# Side-chain replacements in a nanobody designed against a response regulator receiver protein

The target was a response regulator receiver protein from Hyphomicrobiales, possibly a single domain of it.

Target sequence: MTAMLSGKRILVAEDNEWIAAGLVDAIIGCDGVALGPAQTTTAALALILELPDGAILDANLLDGPITPVARALCDKSVPLVIFTGLGLPPDLQRLHPDIVVILKPAPYETVIRAIAAHIRER

Starting nanobody, numbered sequentially along the chain: QVQLQESGGGLVQAGGSLRLSCAVSGSISRILEMGWYRQAPGKQREFVASITSGGITYYRDSVKGRFTISRDNAKNTVYLQMNSLKPEDTAVYYCNAHVFRRSSGYIAYAYWGQGTQVTVSS

Predicted structure:
């Protein structure tokens, strides 16, 4: 019903299967396309090659911190939000202090609205 | 809105001390990370120090041992005590904070102050 994403392609990097499924369902429900979910930074980096319009990223994945994925997205000017339980990792804060952070738990609609707004601004 | 106001900059001789303050005001519910960045003429902005809401601190290597970051959560204020100042510390110092606005308690946005000049003379 809601066309908030209007076909936009959203990378999901999240290693928790329940949260990932909820995010994917919310993206599809807003007329978006989910890329992933990726449970590792390696998989997420590969999905950047599919040209996402935006990204929803956990702060840590199975193989380490999200920092290289976030850096690659920022270098390509791809809007992103960090959806994390603990806050921004220090390396990421130092490199990209402007990143939007959403603390878990939060309604998935809030996460989708945040990334959709970020995409519309650029 | 959210506003960040730096104070405490100025001119000081090498070996001297300054204390910077940054107060966050506006429609806020809480503040996640707070920090200081600096930018010298002709250089990129660089990280100086940050402090989490739980009091964990991080420092750029070149200031560790000379600078101390602290925060007063009741006053929404971050401080940077700068001792043993060197001419290479000369820069505009910017306050940064991730702030939860009262209207969106799940999302922390990054805000910047306007900067305060620190000049260290020989």
């Amino acid at each position: 019903m809601t066309a908030m994403l209007s076909g936009k392609r959203i990378l999901v990097a999240e290693d928790n299967e329940w949260i990932a499924a909820g995010l994917v369902d919310a993206i599809i429900g807003c007329d978006g396309v989910a890329l992933g979910p990726a449970q590792t930074t390696t998989a997420a980096l590969a999905l950047i090659l599919e040209l996402p319009d935006g990204a929803i990223l956990d702060a840590n994945l199975l193989d380490g911190p999200i920092t290289p994925v976030a850096r690659a997205l920022c270098d390509k000017s791809v809007p992103l939000v960090i959806f994390t339980g603990l806050g921004l990792p220090p390396d990421l804060q130092r490199l990209h202090p402007d990143i939007v952070v959403i603390l878990k738990p939060a309604p998935y609609e809030t996460v989708i609205r945040a990334i959709a707004a970020h995409i519309r601004e650029r | 809105q959210v506003q960040l106001q730096e104070s405490g900059g100025g001119l000081v001789q090498a070996g001297g001390s300054l204390r910077l303050s940054c107060a966050v005001s506006g429609s806020i519910s809480r503040i996640l990370e707070m920090g200081w960045y600096r930018q010298a003429p002709g250089k990129q902005r660089e990280f100086v120090a940050s402090i989490t809401s739980g009091g964990i601190t991080y420092y750029r290597d070149s200031v560790k041992g000379r600078f101390t970051i602290s925060r007063d959560n009741a006053k929404n204020t971050v401080y940077l005590q700068m001792n043993s100042l060197k001419p290479e510390d000369t820069a505009v110092y910017y306050c940064n904070a991730h702030v939860f606005r009262r209207s969106s308690g799940y999302i922390a946005y990054a805000y910047w102050g306007q900067g305060t000049q620190v000049t260290v003379s020989s």

All structures and binding effects described here were predicted by computation, not measured at the bench.

## Round 1: p.Ser50Gln

For the p.Ser50Gln variant, the predicted strength of binding shrank. Ser50, in the binder's CDR2, had only grazed target Gln93, and with glutamine there the nanobody could not be placed reliably. The longer side chain may have lacked room. The starting design remained the parent.

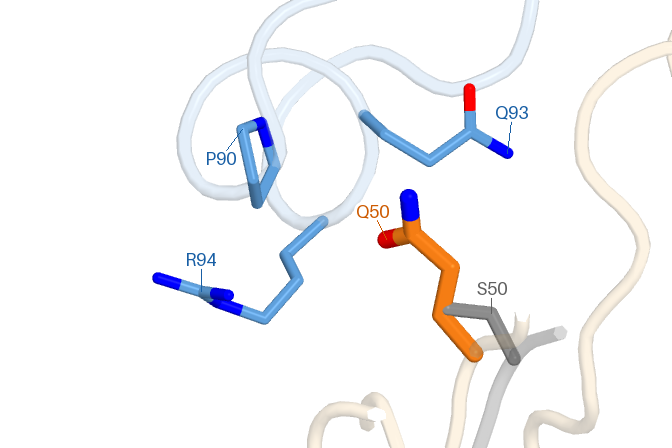
Close-up of p.Ser50Gln, with the old side chain gray, the new one orange and target Pro90, Gln93 and Arg94 blue. These views use one predicted model apiece and draw its polar contacts as dashes; the description keeps to bonds found in a majority of the models.

## Round 2: p.Leu32Phe/p.Ser50Lys

The predicted outcome of p.Leu32Phe/p.Ser50Lys for engagement of the target was a loss. The binder's CDR1 Leu32 had lightly touched target Gly87, Val101 and Leu103, while Ser50 lay near target Gln93. The variant had no dependable bound position. Both replacements added bulk, and lysine also brought positive charge toward target Arg94, so either could have been responsible. Neither was kept.

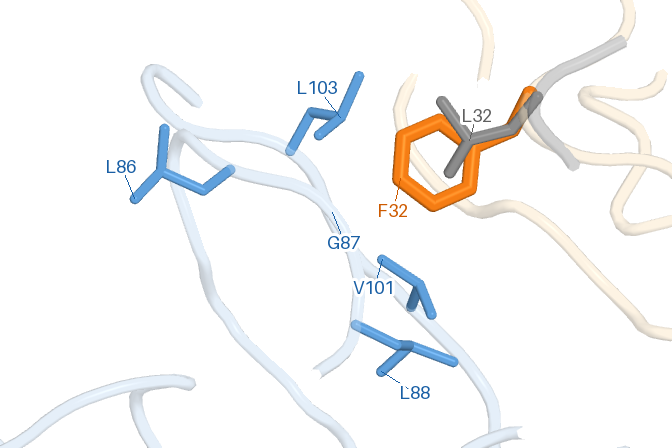
The p.Leu32Phe replacement beside target Gly87, Val101 and Leu103.

## Round 3: p.Ile107Tyr

The model suggested that p.Ile107Tyr severely hindered recognition of the target, and the parent stayed. In the binder's CDR3, Ile107 had rested against target Ile102 and Thr110, where a strand lies beside a helix. Tyrosine left the binding mode uncertain, perhaps because a long, rigid ring could not fit a spot suited to a compact aliphatic group.

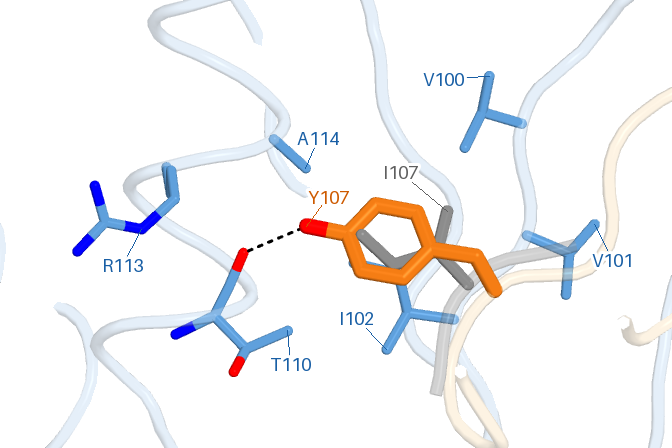
The p.Ile107Tyr replacement with target Ile102, Thr110 and their neighbours.

## Round 4: p.Leu32Glu

Once p.Leu32Glu was introduced, the modelled interaction between binder and target weakened. Leucine's light contacts had been with nonpolar target residues, Gly87, Val101 and Leu103, and no convincing complex emerged with glutamate. A carboxylate there would probably have shed water without finding a charged partner. Leu32 was retained.

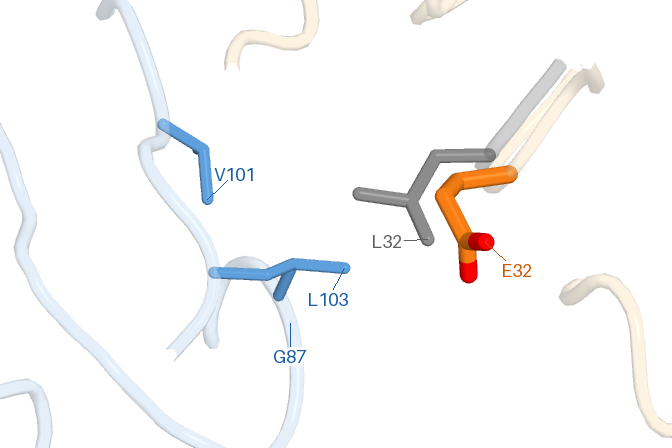
The p.Leu32Glu replacement near target Gly87, Val101 and Leu103.

## Round 5: p.Ser50Thr/p.Tyr109Val

For the p.Ser50Thr/p.Tyr109Val variant, computed binding strength fell, and the pair was dropped. The binder's CDR3 Tyr109 had lain against target Val100, and Ser50 had brushed target Gln93. The variant's placement was unreliable. Valine may have covered Val100 less well than the ring, or threonine's extra methyl may have crowded position 50.

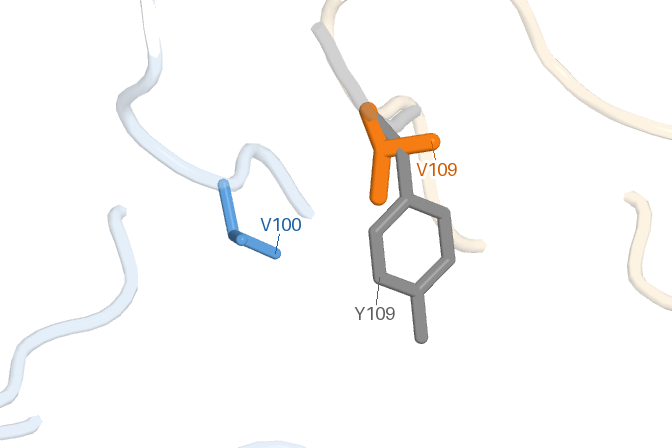
The p.Tyr109Val replacement next to target Val100.

## Round 6: p.Tyr58Asp/p.Arg102Ile

The predicted outcome of p.Tyr58Asp/p.Arg102Ile was a large improvement in target engagement, and this variant became the parent. In the binder's CDR2, Tyr58 had leaned on target Pro90, whereas Asp58 formed a salt bridge with target Arg94. The binder's CDR3 position 102 made no lasting contact as either arginine or isoleucine.

Elsewhere, binder Leu32 settled against target Leu103, the backbone of binder Tyr59 hydrogen-bonded to target Arg94, and binder Asn96 hydrogen-bonded to target Gln93. The new charge pair was the most obvious explanation, although its effect was not separated from that of p.Arg102Ile.

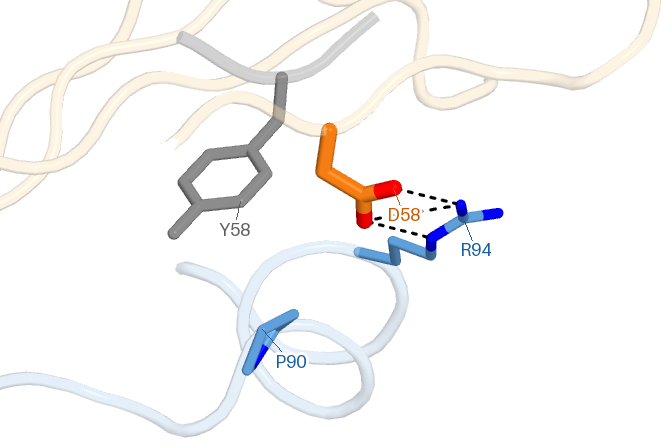
The p.Tyr58Asp replacement with target Pro90 and Arg94.

## Round 7: p.Asp58Gln/p.Ala108Met

The model suggested that p.Asp58Gln/p.Ala108Met greatly impaired recognition, so the parent was unchanged. Binder Asp58 had paired with target Arg94, and CDR3 Ala108 had made a backbone-to-backbone hydrogen bond with target Val101. No trustworthy complex was obtained. Neutral glutamine could not supply the salt bridge, and methionine may have been too long to let the backbones meet.

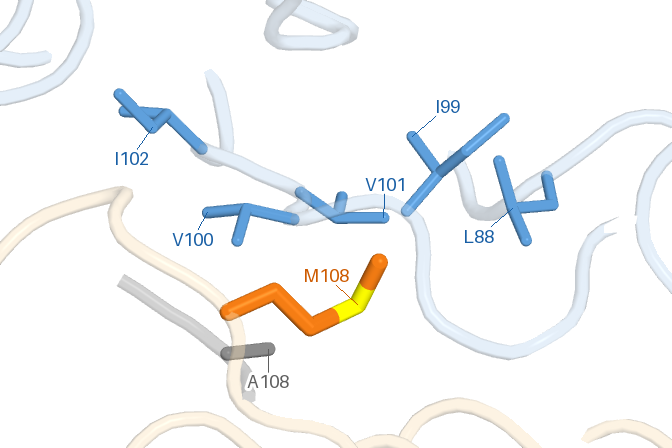
The p.Ala108Met replacement, with the variant laid onto the parent's pose, near target Leu88 and Ile99 through Ile102.

## Round 8: p.His98Tyr/p.Ile107Val

With p.His98Tyr/p.Ile107Val in place, the predicted interaction weakened sharply, and the variant was set aside. The binder's CDR3 His98 had touched target Pro97 and hydrogen-bonded to the backbone of Pro97 and Ile99, while Ile107 had contacted target Ile102 and Thr110. The variant found no well-defined position. Tyrosine probably could not reproduce the bonding geometry of histidine's smaller ring, though this round alone could not clear valine.

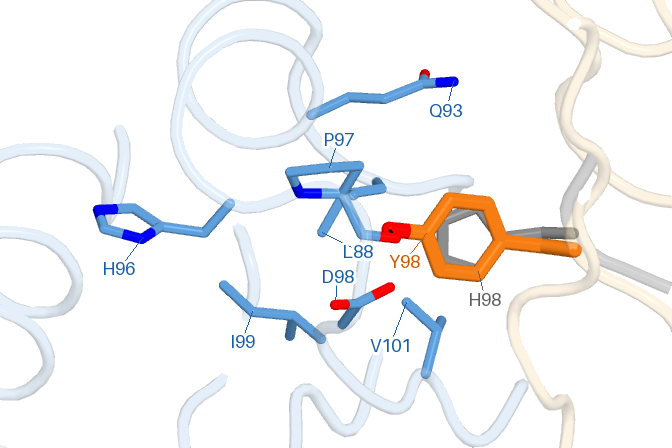
The p.His98Tyr replacement among target Gln93, Pro97, Ile99 and nearby residues.

## Round 9: p.Ala108Met/p.Tyr109Met

For the p.Ala108Met/p.Tyr109Met variant, expected binding strength dropped steeply. In the parent, binder Ala108 and Tyr109 had run along the target strand, bonding to the Val101 backbone and covering Val100 respectively. With methionines, the binding mode was unresolved. Crowding at 108 and loss of the flat ring at 109 were both plausible causes, and neither replacement was carried forward.

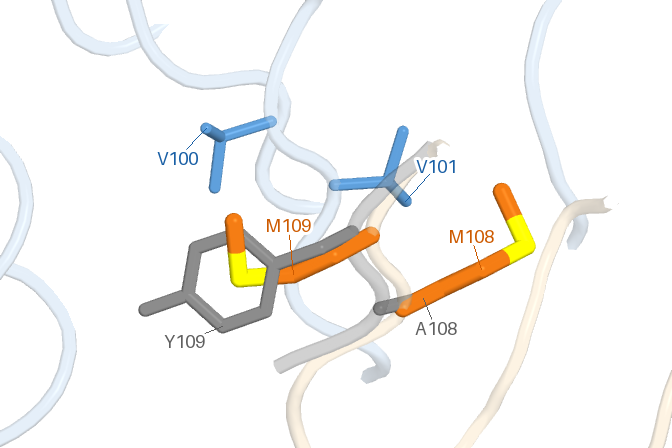
The p.Ala108Met/p.Tyr109Met replacements beside target Val100 and Val101.

## Round 10: p.Glu33Asn/p.Ile107Val

The computed outcome of p.Glu33Asn/p.Ile107Val for target engagement was a major improvement, making this the new parent. The binder's CDR1 Glu33 had hydrogen-bonded to the backbone of target Leu88 and simply rested against Gln93. Asn33 kept the first bond and also hydrogen-bonded to Gln93. Binder Val107 held on to target Ile102 but gave up Thr110, and binder Leu32 gained packing with target Val101.

A short, neutral amide able to both donate and accept hydrogen bonds seemed to suit this site, though the credit belonged to the pair. Valine's presence here also pointed to Tyr98 as the likelier problem in round 8.

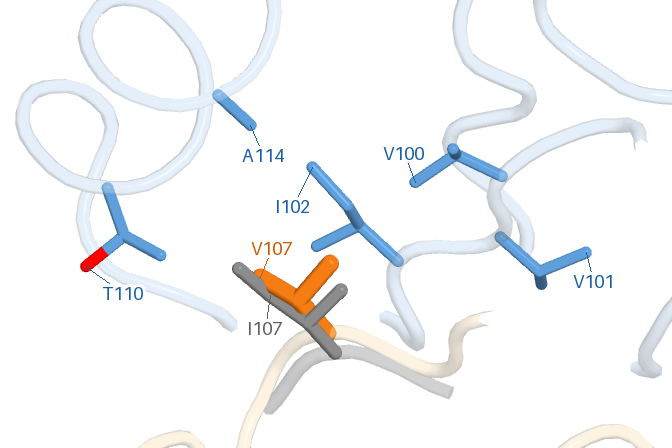
The p.Ile107Val replacement with target Ile102, Thr110 and surrounding residues.

## Round 11: p.Asp58Asn/p.Ala108Gly

The model suggested that p.Asp58Asn/p.Ala108Gly strongly hindered recognition, and the parent stood. Binder Asn58 lay against target Pro90 instead of forming a salt bridge with Arg94, while Gly108 preserved the backbone bond to target Val101. Binder Asn33 and framework Tyr37 each lost a hydrogen bond to target Gln93, and Leu32 came away from Val101.

New packing of binder Arg30 on target Leu103 and binder Trp112 on target Asp98 did not compensate. Asparagine resembles aspartate in shape, which pointed to the missing charge, but glycine's flexibility may also have contributed.

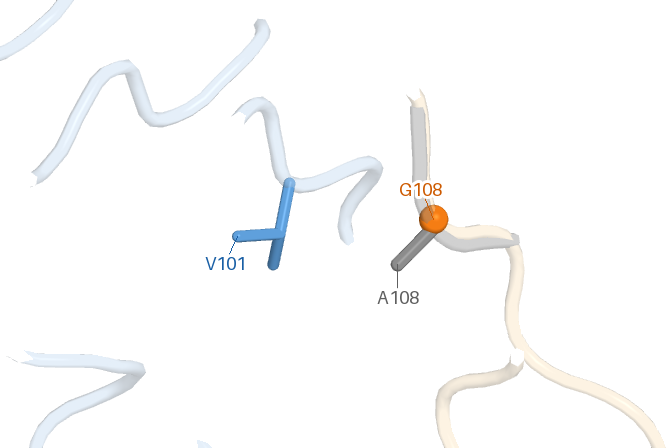
The p.Ala108Gly replacement opposite target Val101.

## Round 12: p.Asp58Ser/p.Val107Ile

Once p.Asp58Ser/p.Val107Ile was introduced, the modelled interaction became much weaker, and the variant was discarded. Binder Ser58 made no persistent contact in place of the salt bridge, and binder Tyr37 lost a hydrogen bond to target Gln93. Ile107 regained target Thr110 alongside Ile102. Since isoleucine had been present in earlier parents, losing the charge pair with target Arg94 seemed the likelier cause.

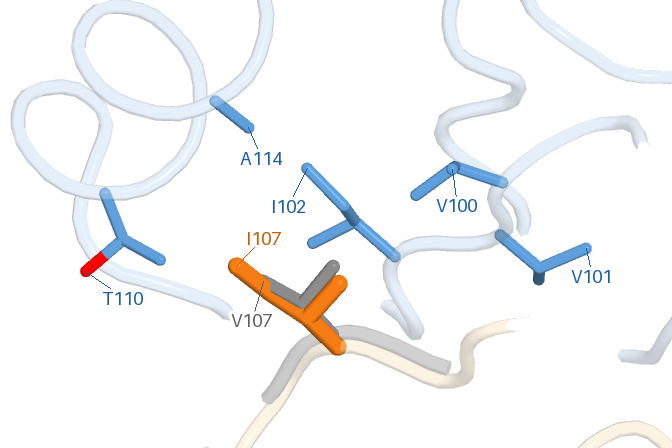
The p.Val107Ile replacement near target Ile102 and Thr110.

## Round 13: p.Phe100Trp

For the p.Phe100Trp variant, predicted binding strength declined, so phenylalanine stayed. Either ring at this CDR3 position sat against target Leu103. The variant even added packing of binder His98 with target Leu88 and of binder Trp112 with target Asp98. The contacts therefore did not explain the decline.

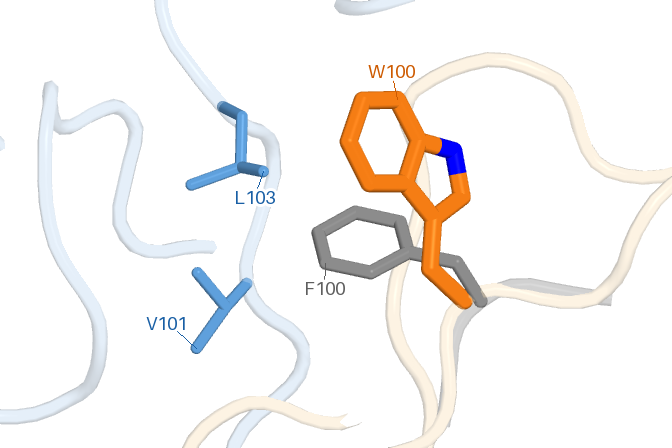
The p.Phe100Trp replacement beside target Val101 and Leu103.

## Round 14: p.Arg30Asp

The predicted outcome of p.Arg30Asp for engagement of the target was essentially no change. The binder's CDR1 Arg30 had only skimmed target Leu103, and aspartate made no stable contact. Tolerance of a charge reversal suggested a peripheral, solvent-exposed position. The parent kept its arginine.

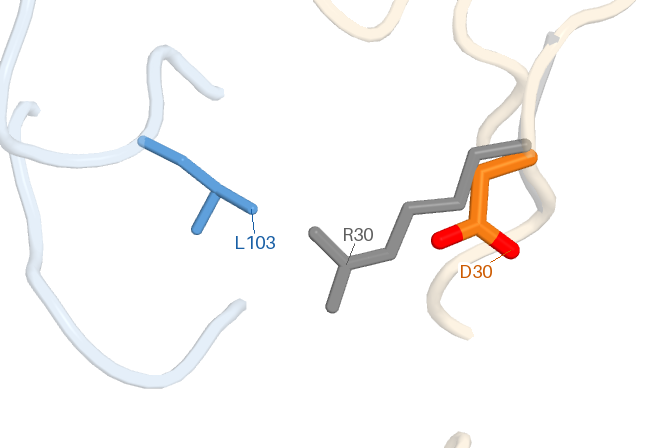
The p.Arg30Asp replacement near target Leu103.

## Round 15: p.Asn33Asp/p.Ala108Thr

The model suggested that p.Asn33Asp/p.Ala108Thr badly hindered recognition, and neither replacement was kept. Binder Asn33 had hydrogen-bonded to target Gln93 and the Leu88 backbone, but Asp33 only grazed those residues. Binder Thr108 retained the backbone pairing with target Val101 and added a hydrogen bond to that backbone, while binder Leu32 lost its Val101 packing.

Swapping an amide for a carboxylate removed a donor and added charge, which may have outweighed anything threonine offered. Threonine's bulk could also have played a part.

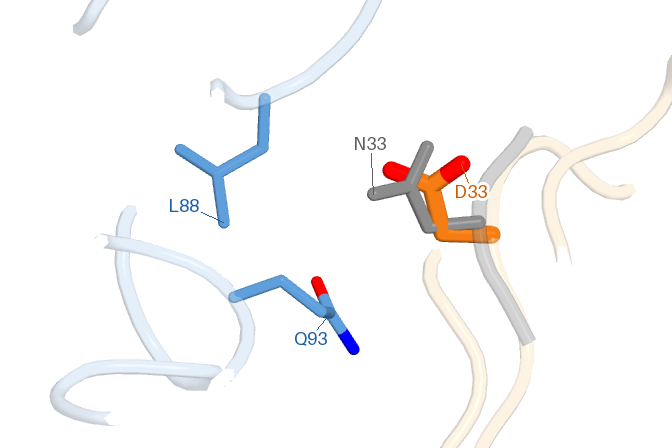
The p.Asn33Asp replacement with target Leu88 and Gln93.

## Round 16: p.Leu32Phe/p.Asn33Tyr

After p.Leu32Phe/p.Asn33Tyr was introduced, the computed interaction weakened greatly, leaving the parent in place. Binder Phe32 kept leucine's contact with target Gly87 but not with Val101. Tyr33 still bonded to the target Leu88 backbone and pressed against Leu88 and Gln93, yet asparagine's hydrogen bond to Gln93 was gone, as was one from binder Tyr37. The adjacent rings may have been too bulky to preserve the polar network around Gln93.

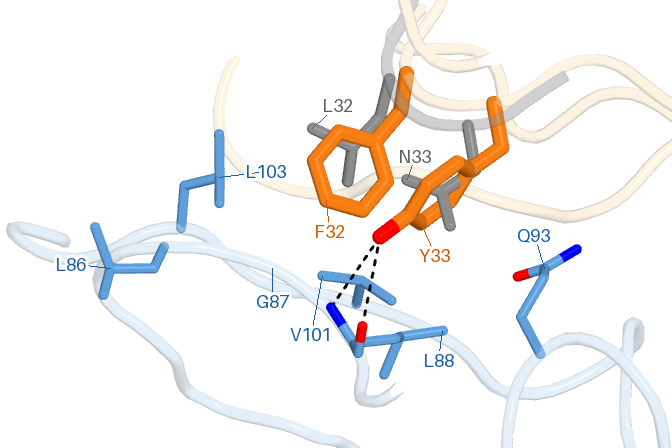
The p.Leu32Phe/p.Asn33Tyr replacements among target Gly87, Leu88, Gln93 and Val101.

## Round 17: p.Ala110Leu

For the p.Ala110Leu variant, the expected strength of binding shrank drastically. The binder's CDR3 Ala110 had sat against target Asp98, and with leucine the nanobody could not be positioned with any certainty. A larger hydrophobic group probably lacked space against this acidic loop residue. Alanine was retained.

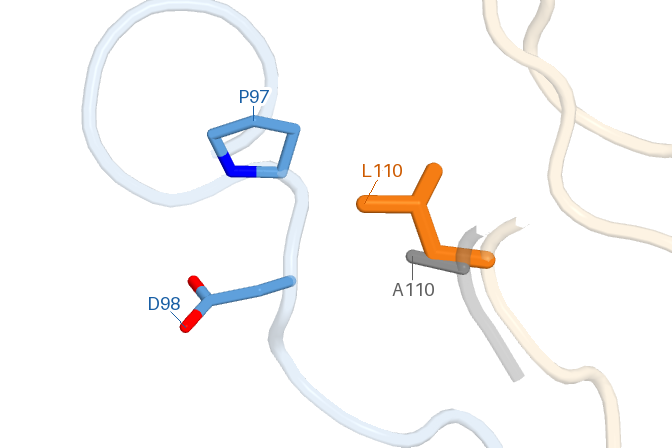
The p.Ala110Leu replacement next to target Pro97 and Asp98.

## Round 18: p.Gly105Pro

The predicted outcome of p.Gly105Pro for target engagement was an improvement, and it was adopted. Neither glycine nor proline at this CDR3 position made a sustained target contact, but binder His98 gained a hydrogen bond to target Gln93. Proline restricts the backbone, so it may have steadied the loop ahead of the stretch that paired with the target strand.

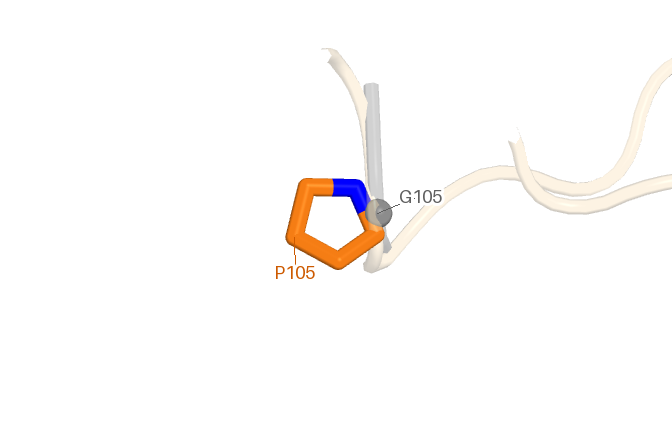
The p.Gly105Pro replacement, with no target residue close enough to be drawn.

## The best design and what the target favored

The round 18 variant was the best overall, carrying p.Glu33Asn/p.Tyr58Asp/p.Arg102Ile/p.Gly105Pro/p.Ile107Val. Its interface was modelled with confidence, and it was predicted to bind far better than the starting nanobody.

Final sequence: QVQLQESGGGLVQAGGSLRLSCAVSGSISRILNMGWYRQAPGKQREFVASITSGGITDYRDSVKGRFTISRDNAKNTVYLQMNSLKPEDTAVYYCNAHVFRISSPYVAYAYWGQGTQVTVSS

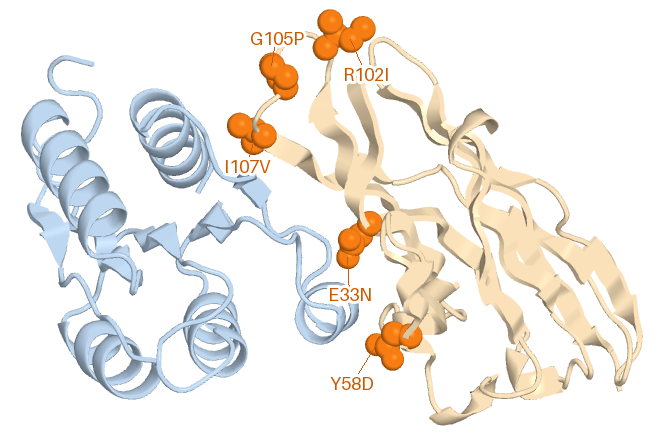
The whole final complex, with the target pale blue, the binder pale orange and side chains that differ from the start shown as orange spheres.

Against the target helix, the predictions favored charge pairing and hydrogen bonds. Target Arg94 was best met by binder Asp58, with support from Phe47 and the Tyr59 backbone. Target Gln93 drew hydrogen bonds from binder Asn33, Tyr37, Asn96 and His98. His98 also bonded to the backbone of the target's Pro97 to Ile99 loop, where small Ala110 and framework Trp112 met target Asp98.

Along the target strand, they favored backbone pairing flanked by well-fitted hydrophobic groups. Binder Tyr106 and Ala108 paired with target Leu103 and Val101. Binder Leu32, Phe100, Val107 and Tyr109 covered target Val101, Leu103, Ile102 and Val100 respectively, and proline at binder position 105 helped without touching the target.

The predictions argued against glutamine at binder position 50, glutamate at 32, tryptophan at 100, tyrosine at 107 and leucine at 110. On the less direct evidence of paired replacements, they also favored keeping the negative charge at 58, the neutral amide at 33, histidine at 98, alanine at 108 and the ring at 109.